User: The target is a Dabb family protein from Flavobacteriaceae, possibly just one domain: MKVDSNNFEPTFVHNVYFWLKNPNSEDDKKVFKTSLRKFLDASKYANTNFIGVAPNATRDVVDGSFTFSLLVSFTSVENQQKYQDEEAHLTFIEESAHLWDKVVVYDSTTI

The starting antibody Fv is: VH: QVQLVESGGGLVKPGGSLRLSCAASGFTFSNSWMSWVRQAPGKGLEWVGRILSKSEGYTTDYAAPVKGRFTFSRDDSKNTLYLQMSSLKTEDTALYYCTTMRYGYSGELQIDQYWGQGTLVTVSS VL: DIQMTQSPSSLSASVGDRVTITCRASQSISYHFNWYQQKPGKAPKFLIYAANRLGGGVPSRFRGSGSGTDFTLTISSLQPEDFATYYCQQKKSTPFTFGQGTKVEIK

The predicted pose of the binder on its target:
Amino acid sequence: MKVDSNNFEPTFVHNVYFWLKNPNSEDDKKVFKTSLRKFLDASKYANTNFIGVAPNATRDVVDGSFTFSLLVSFTSVENQQKYQDEEAHLTFIEESAHLWDKVVVYDSTTI
Amino acid sequence: QVQLVESGGGLVKPGGSLRLSCAASGFTFSNSWMSWVRQAPGKGLEWVGRILSKSEGYTTDYAAPVKGRFTFSRDDSKNTLYLQMSSLKTEDTALYYCTTMRYGYSGELQIDQYWGQGTLVTVSS
Amino acid sequence: DIQMTQSPSSLSASVGDRVTITCRASQSISYHFNWYQQKPGKAPKFLIYAANRLGGGVPSRFRGSGSGTDFTLTISSLQPEDFATYYCQQKKSTPFTFGQGTKVEIK
């Protein structure tokens, strides 16, 4: 069933923060963004997604140290698990894992 | 846990046929790409080919030495990969592995590759 | 097809030695490159992927480096359990060819 893009009612939200080894390399950032977008466009299980960068913020509570962020929503925990095992996801990791130094994941479920 | 178990190997004469099976469990087989790799006794690893999932139309790729003689197929309802071999040659003698890449659960954004223990095919007159 | 050439074909080393194995691709494969470890009588073990990422459970003494055509596997302090044959593989394009292998023997 195709998810309605105007109705954000996820059961599960997957937040990922990437620190690239060379965060000032435009070539590395381009390779990363292209590979990640290709994966997300091919995913059958992600509900909605967002790729972001740290904003220019100076407030102490804002942790702006990451290079890229990813938000993916799912309509079920089962779909999140299927998303993890998608061949497009494995391809993204194979293409891009050499680029990142650190990854932090925050998963959450609806209240 | 991912598990792959090959079967169907044996002794066959040149020109003969043999069908290998790879029984899979512990992952969503119907979504995964599967590969065959062989190793002749005392020799190195040789990639045989792969078969993609239903969403890629079960597309296959074969190494040149086996193209036209080996056919991959799969039955997603039985979680089983097949290798049909025909026109077998003595140089096809090898231990045949099935293998698959999966998301690794031991780390962040990690890949692992799983292998069966192999099934031996001996082609001898 | 992309040819993968490993060097050396074999080596002997003592426990604690630093060991380096190289693999050269016949054309650029960027980072689409894996290392495998195989002990006698066992299936290959996935060691390194994307040229420099460790597979699950792989000890930190293993390190992969390189890109393009020249790749290196380094074992920083050889252990008795590292006696094995090591294979490289390109994953850029089918057929996903392997190198011929490097046998590491413990003195």
């Amino acid at each position: 069933m195709k998810v309605d893009s105007n109705n954000f009612e996820p059961t599960f939200v997957h937040n990922v923060y990437f620190w690239l080894k060379n965060p000032n390399s435009e070539d590395d950032k381009k390779v990363f963004k292209t590979s990640l977008r290709k994966f997300l466009d091919a995913s059958k299980y992600a509900n909605t997604n967002f790729i972001g960068v740290a904003p220019n913020a100076t407030r102490d509570v804002v942790d702006g140290s990451f290079t890229f962020s990813l938000l993916v929503s799912f309509t079920s925990v089962e779909n999140q698990q299927k998303y993890q095992d998608e061949e497009a996801h494995l391809t993204f990791i194979e293409e891009s894992a050499h680029l990142w130094d650190k990854v932090v994941v925050y998963d959450s479920t609806t209240i | 846990q991912v598990q792959l178990v090959e079967s169907g190997g044996g002794l066959v004469k040149p020109g003969g046929s043999l069908r290998l099976s790879c029984a899979a469990s512990g992952f969503t087989f119907s979504n995964s790409w599967m590969s065959w790799v062989r190793q002749a006794p005392g020799k190195g690893l040789e990639w045989v080919g792969r078969i993609l999932s239903k969403s890629e139309g079960y597309t296959t790729d074969y190494a040149a030495p086996v193209k036209g003689r080996f056919t991959f197929s799969r039955d997603d309802s039985k979680n089983t990969l097949y290798l049909q071999m025909s026109s077998l040659k003595t140089e096809d003698t090898a231990l045949y592995y099935c293998t698959t890449m999966r998301y690794g659960y031991s780390g962040e954004l990690q890949i692992d590759q799983y292998w069966g223990q192999g099934t031996l095919v001996t082609v001898s007159s | 097809d992309i040819q993968m050439t490993q060097s050396p074909s074999s080596l002997s080393a003592s426990v604690g030695d630093r060991v380096t194995i190289t693999c050269r691709a016949s054309q650029s494969i960027s980072y689409h490159f894996n290392w495998y470890q195989q002990k006698p009588g066992k299936a290959p073990k996935f060691l390194i992927y994307a040229a420099n990422r460790l597979g699950g459970g792989v000890p930190s003494r293993f390190r992969g480096s390189g890109s393009g055509t020249d790749f290196t596997l380094t074992i920083s302090s050889l252990q008795p359990e590292d006696f094995a044959t090591y294979y490289c593989q390109q994953k850029k394009s089918t057929p996903f060819t392997f190198g011929q292998g490097t046998k590491v023997e413990i003195k």

Where is the site?

Model: Mainly along the helical stretch from target Q84 to H98, with nearby F18, W100 and V103. Numbering is sequential along each chain, rather than by antibody convention. Nothing here is measured: all structures and binding effects are model predictions.

User: Where does heavy-chain W33R land relative to the starting template?

Model: Far below it in predicted binding. This CDR-H1 tryptophan rests against target E87 and makes a backbone hydrogen bond with it. Arginine might seem to suit a glutamate, but the mutant has no reliable placement, suggesting the ring matters more than charge.

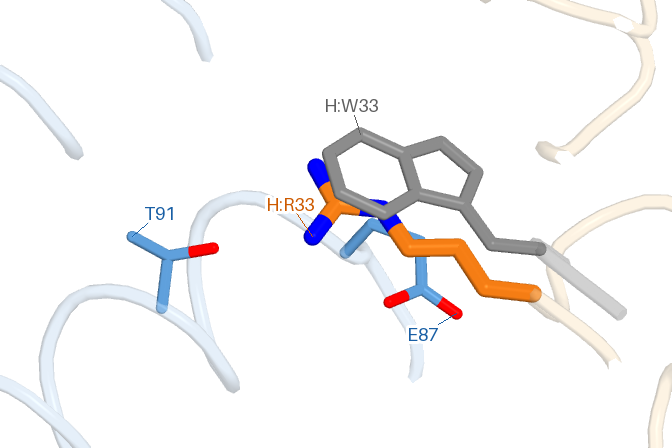
Heavy-chain W33R near target E87 and T91, with the old side chain gray, the new one orange and target residues blue. In every panel, a dashed line is a polar contact in that particular model; the text counts only contacts that most of the models share.

User: How does predicted affinity change with heavy-chain S55N and light-chain A50S?

Model: It falls. In CDR-H2, asparagine keeps serine's hydrogen bond to target K44. In CDR-L2, alanine only grazes target E94, A97 and H98, while serine bonds to E94's backbone. These contacts don't explain the drop.

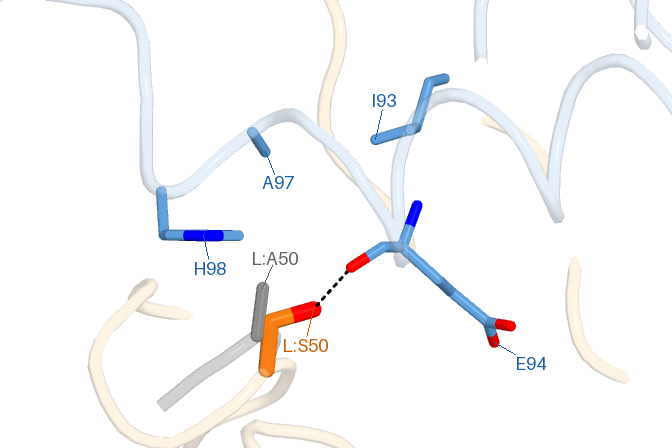
Light-chain A50S near target E94, A97 and H98.

User: Does light-chain R53I reduce affinity?

Model: Yes, the prediction is lower. Isoleucine keeps this CDR-L2 position against target A97 but cannot donate arginine's hydrogen bond to the W100 backbone, a likely cause. Heavy-chain L109 also loses its packing on target I93.

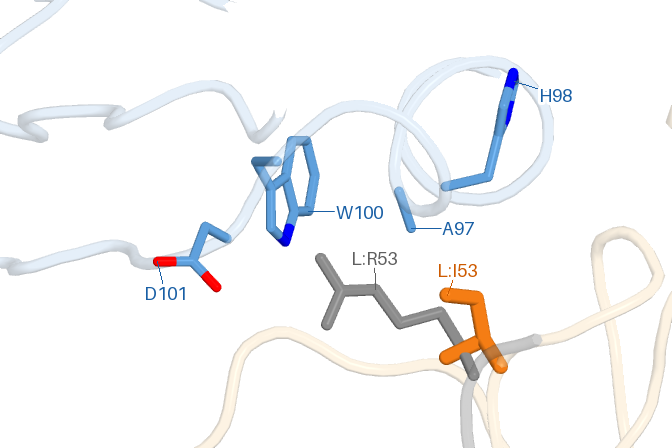
Light-chain R53I near target A97 and W100.

User: Is binding preserved, improved or reduced by light-chain Y31G/R53K?

Model: Improved, in the model, so this becomes the template. Glycine gives up most of the CDR-L1 tyrosine's contact with target H98. Lysine packs against target A97 and W100 and bonds to both backbones, despite the like charge of target K21 nearby. Light-chain A50 now rests on A97 and H98. A closer CDR-L2 fit may explain the gain, though neither substitution can be credited alone.

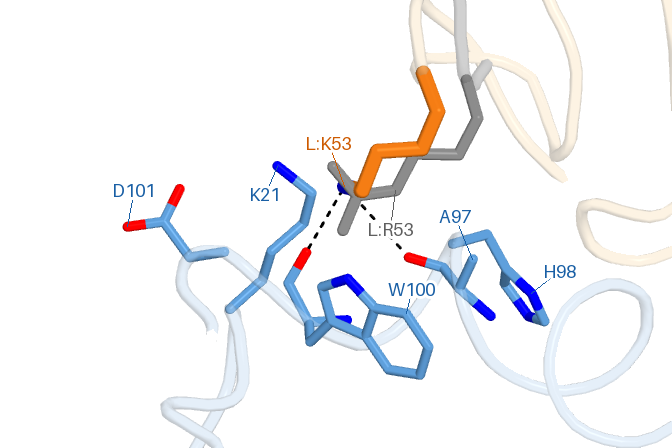
Light-chain R53K near target K21, A97 and W100.

User: Does the antibody bind better with heavy-chain Y105S/Q110P?

Model: No, it is predicted to bind far worse, with no dependable pose. In the template's CDR-H3, Y105 hydrogen-bonds to target D85 and Q110 brushes I93. Serine may be too short, or proline may distort the loop.

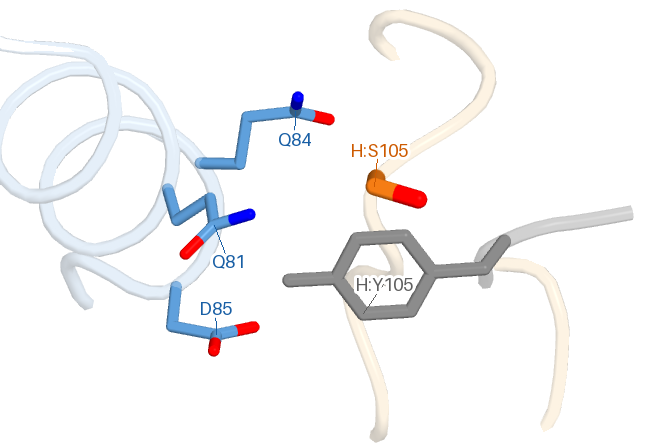
Heavy-chain Y105S, overlaid on the template pose, near target Q84 and D85.

User: Does heavy-chain R102Y strengthen binding?

Model: No, computed binding is much weaker. This CDR-H3 arginine forms a salt bridge with target E87 and bonds to the D85 backbone. Tyrosine removes the positive charge facing this acidic patch, perhaps why the mutant cannot be placed convincingly.

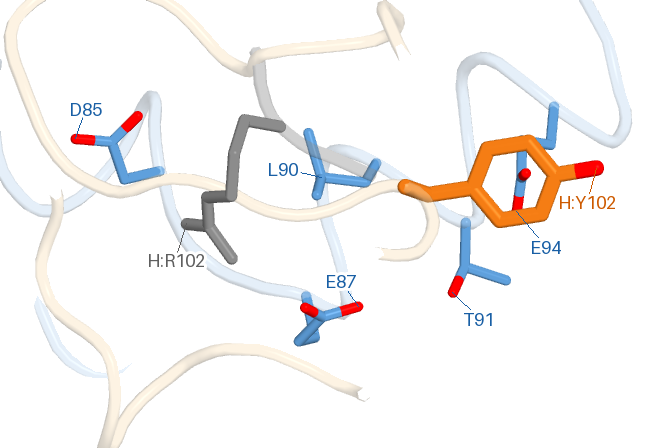
Heavy-chain R102Y, overlaid on the template pose, near target D85 and E87.

User: Where does heavy-chain L109V with light-chain Y49L land?

Model: Far below the template, by prediction. In CDR-H3, L109 nestles against hydrophobic target F18, I93, W100 and V103, while the shorter valine makes no lasting contact. Framework position 49 only skims target I93 and A97 either way. The pose shifts: light-chain H32 gains a bond to the target E94 backbone, but heavy-chain Y103, Y105 and I111 lose contacts with target H89, D85 and E94, respectively. Shortening the leucine is the likelier cause, though it is not isolated.

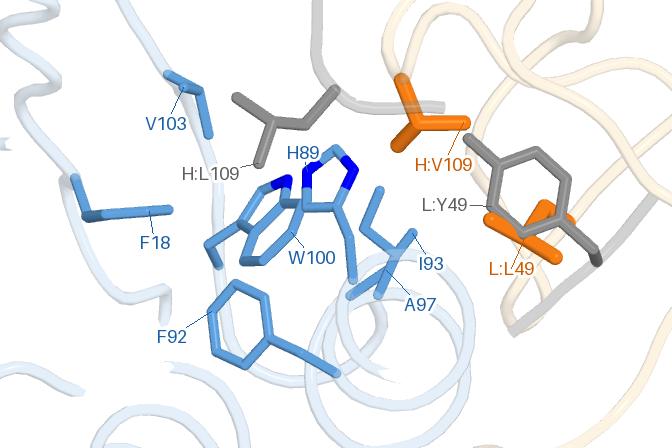
Heavy-chain L109V and light-chain Y49L near target F18, I93, A97, W100 and V103.

User: What happens to predicted affinity with heavy-chain E56Y?

Model: It rises, and this mutant becomes the template. The CDR-H2 glutamate has no stable contact, whereas tyrosine lies against target E87, plausibly adding packing while removing charge repulsion. Heavy-chain S53 gains a hydrogen bond to E87, and W33 trades its packing and backbone bond for another hydrogen bond there. Light-chain H32 gains packing on target H98, while heavy-chain R102 loses its bond to D85.

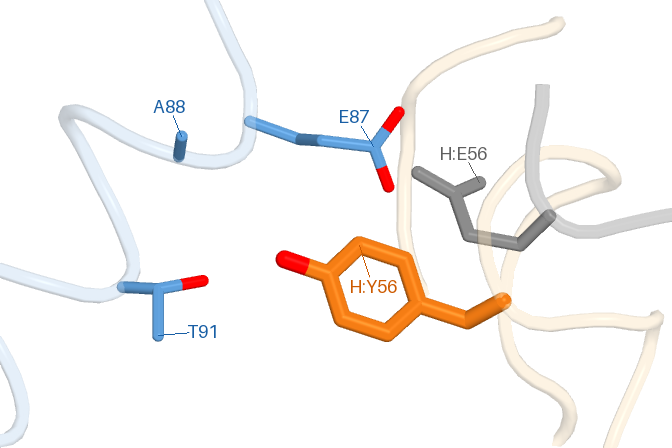
Heavy-chain E56Y near target E87, A88 and T91.

User: Does light-chain N52S reduce affinity?

Model: No, predicted affinity is about the same. Asparagine and serine both hydrogen-bond to target K21 from CDR-L2, so either small polar side chain seems adequate. The template keeps asparagine.

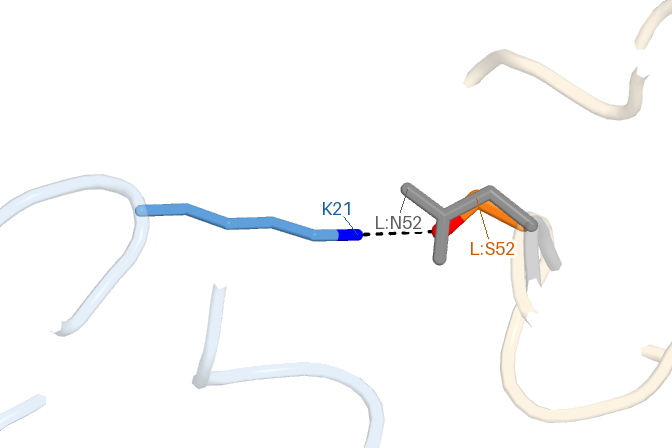
Light-chain N52S beside target K21.

User: Is binding preserved, improved or reduced by heavy-chain W33Y/R102N?

Model: Greatly reduced in the model, which finds no trustworthy pose. The template's W33 bonds to target E87, while R102 now only grazes D85 and L90. Tyrosine may not reproduce tryptophan's geometry, or the lost charge may still matter.

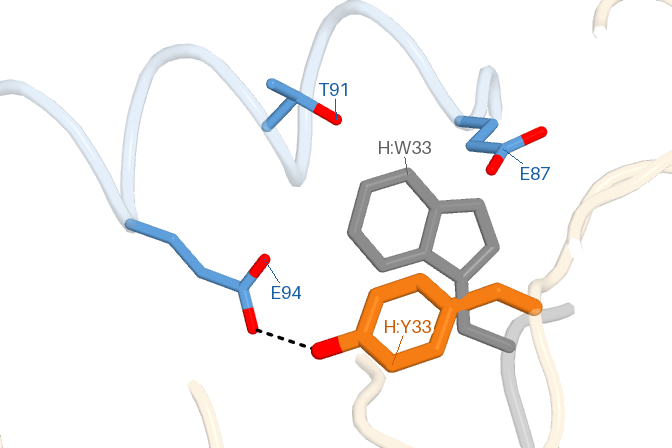
Heavy-chain W33Y near target E87 and T91.

User: Does it bind better with heavy-chain M101V and light-chain G31A?

Model: No, the prediction is far worse, and the placement uncertain. M101 in CDR-H3 lightly touches target L90 and E94, as G31 does H98. Such slight contacts don't explain the loss.

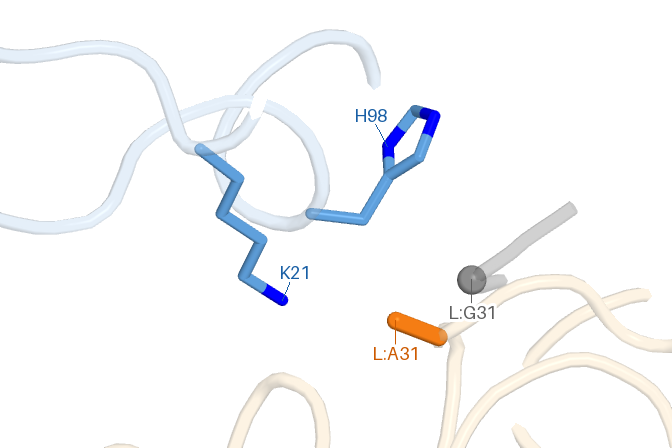
Light-chain G31A near target K21 and H98.

User: Does light-chain G31L strengthen binding?

Model: No, modelled binding weakens sharply, without a reliable pose. Glycine makes little contact with target H98, and the starting design accommodates tyrosine here, so bulk alone is a poor explanation. The present CDR-L1 arrangement may depend on glycine's flexibility.

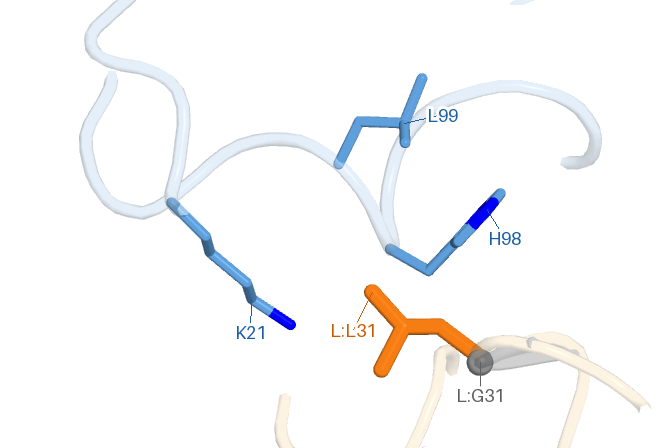
Light-chain G31L, overlaid on the template pose, near target H98 and L99.

User: Where does heavy-chain N31F/E108Y land?

Model: Far below the template in predicted binding, with no convincing pose. N31 in CDR-H1 bonds to the target D85 backbone; E108 in CDR-H3 bonds to target Q84 and rests on V105. The rings may disrupt either polar contact.

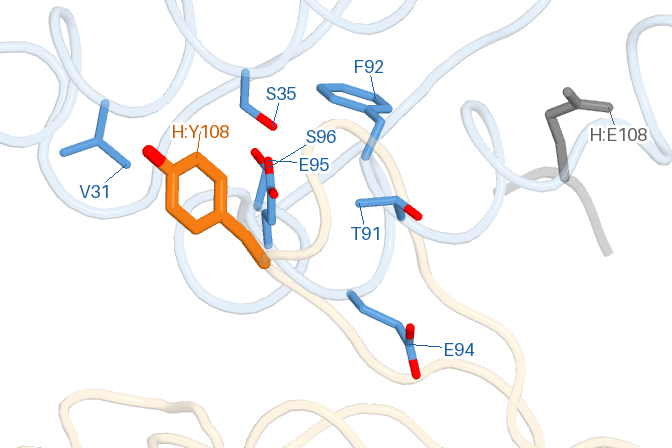
Heavy-chain E108Y, overlaid on the template pose, with target F92, E95 and S96 among the residues drawn.

User: How does predicted affinity change with heavy-chain S55T and light-chain G31I?

Model: It falls steeply, and no dependable pose emerges. S55 and G31 only brush target E87 and H98, respectively. The result fits a preference for glycine at light-chain 31, though threonine could contribute.

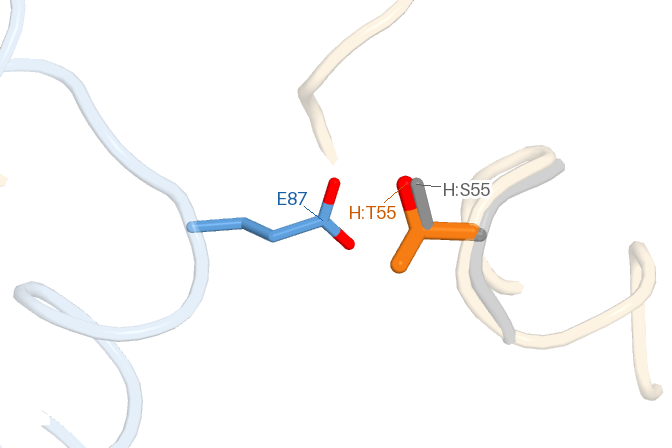
Heavy-chain S55T, overlaid on the template pose, beside target E87.

User: Does heavy-chain N31G/I111N reduce affinity?

Model: Yes, heavily, in a prediction that leaves the pose unresolved. Glycine removes the side chain at a position bonding to the target D85 backbone. Asparagine puts a polar group where CDR-H3 isoleucine packs against hydrophobic target L90 and I93. Either could be costly.

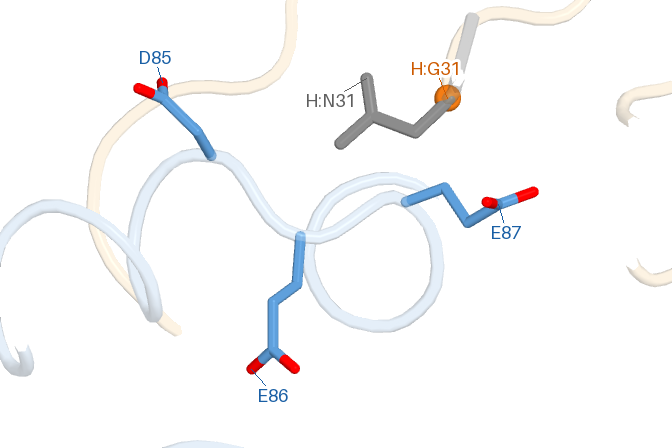
Heavy-chain N31G, overlaid on the template pose, near target D85 and E87.

User: Is binding preserved, improved or reduced by heavy-chain L109W?

Model: Predicted binding is greatly reduced, with no credible placement. Leucine fits among target F18, H89, I93, W100 and V103. Tryptophan is probably too large; together with the valine mutant, this suggests a narrow size preference.

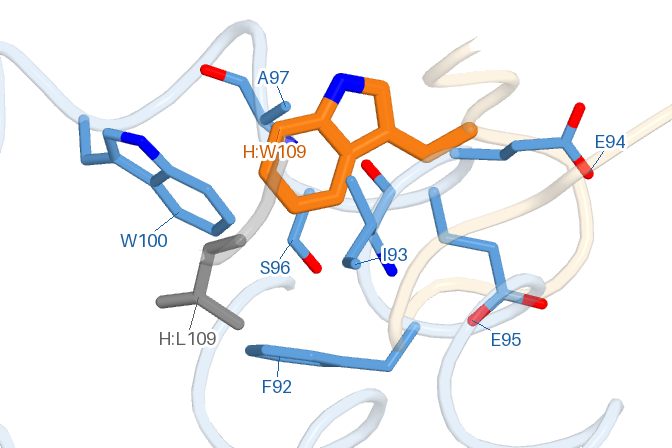
Heavy-chain L109W, overlaid on the template pose, near target F92, I93 and W100.

User: Which design is best overall?

Model: The one carrying light-chain Y31G/R53K and heavy-chain E56Y. Its predicted binding is far better than the start's, with moderate confidence in the interface.

Its sequence is: VH: QVQLVESGGGLVKPGGSLRLSCAASGFTFSNSWMSWVRQAPGKGLEWVGRILSKSYGYTTDYAAPVKGRFTFSRDDSKNTLYLQMSSLKTEDTALYYCTTMRYGYSGELQIDQYWGQGTLVTVSS VL: DIQMTQSPSSLSASVGDRVTITCRASQSISGHFNWYQQKPGKAPKFLIYAANKLGGGVPSRFRGSGSGTDFTLTISSLQPEDFATYYCQQKKSTPFTFGQGTKVEIK

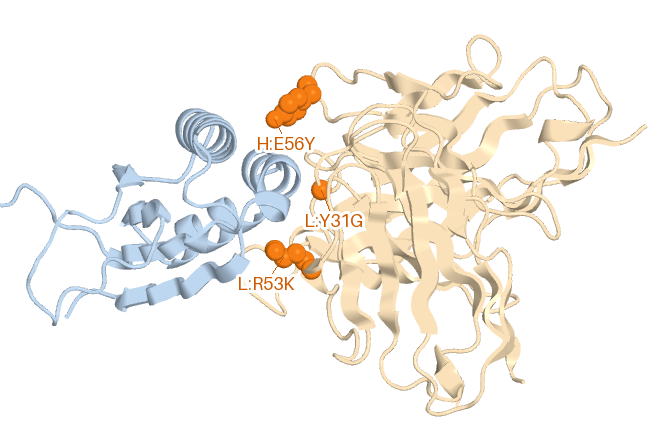
The final complex, with the target pale blue, the binder pale orange and side chains differing from the start as orange spheres.

User: What does this target want from a binder?

Model: The predictions favor leucine at heavy-chain 109 in the hydrophobic hollow around target F18, I93, W100 and V103, with heavy-chain Y103 and I111 covering the adjoining helix. Around acidic target D85 and E87, they favor heavy-chain W33, Y56 and R102, supported by hydrogen bonds from N31, S53 and Y105, with E108 reaching target Q84. Several of these preferences rest only on contacts or paired substitutions.

On the light-chain side, they favor a long hydrogen-bond donor at 53 for the target W100 backbone, asparagine or serine at 52 for target K21, and glycine at 31. They argue against resizing heavy-chain L109, replacing heavy-chain W33 or R102, and putting aliphatic side chains at light-chain 31 or 53.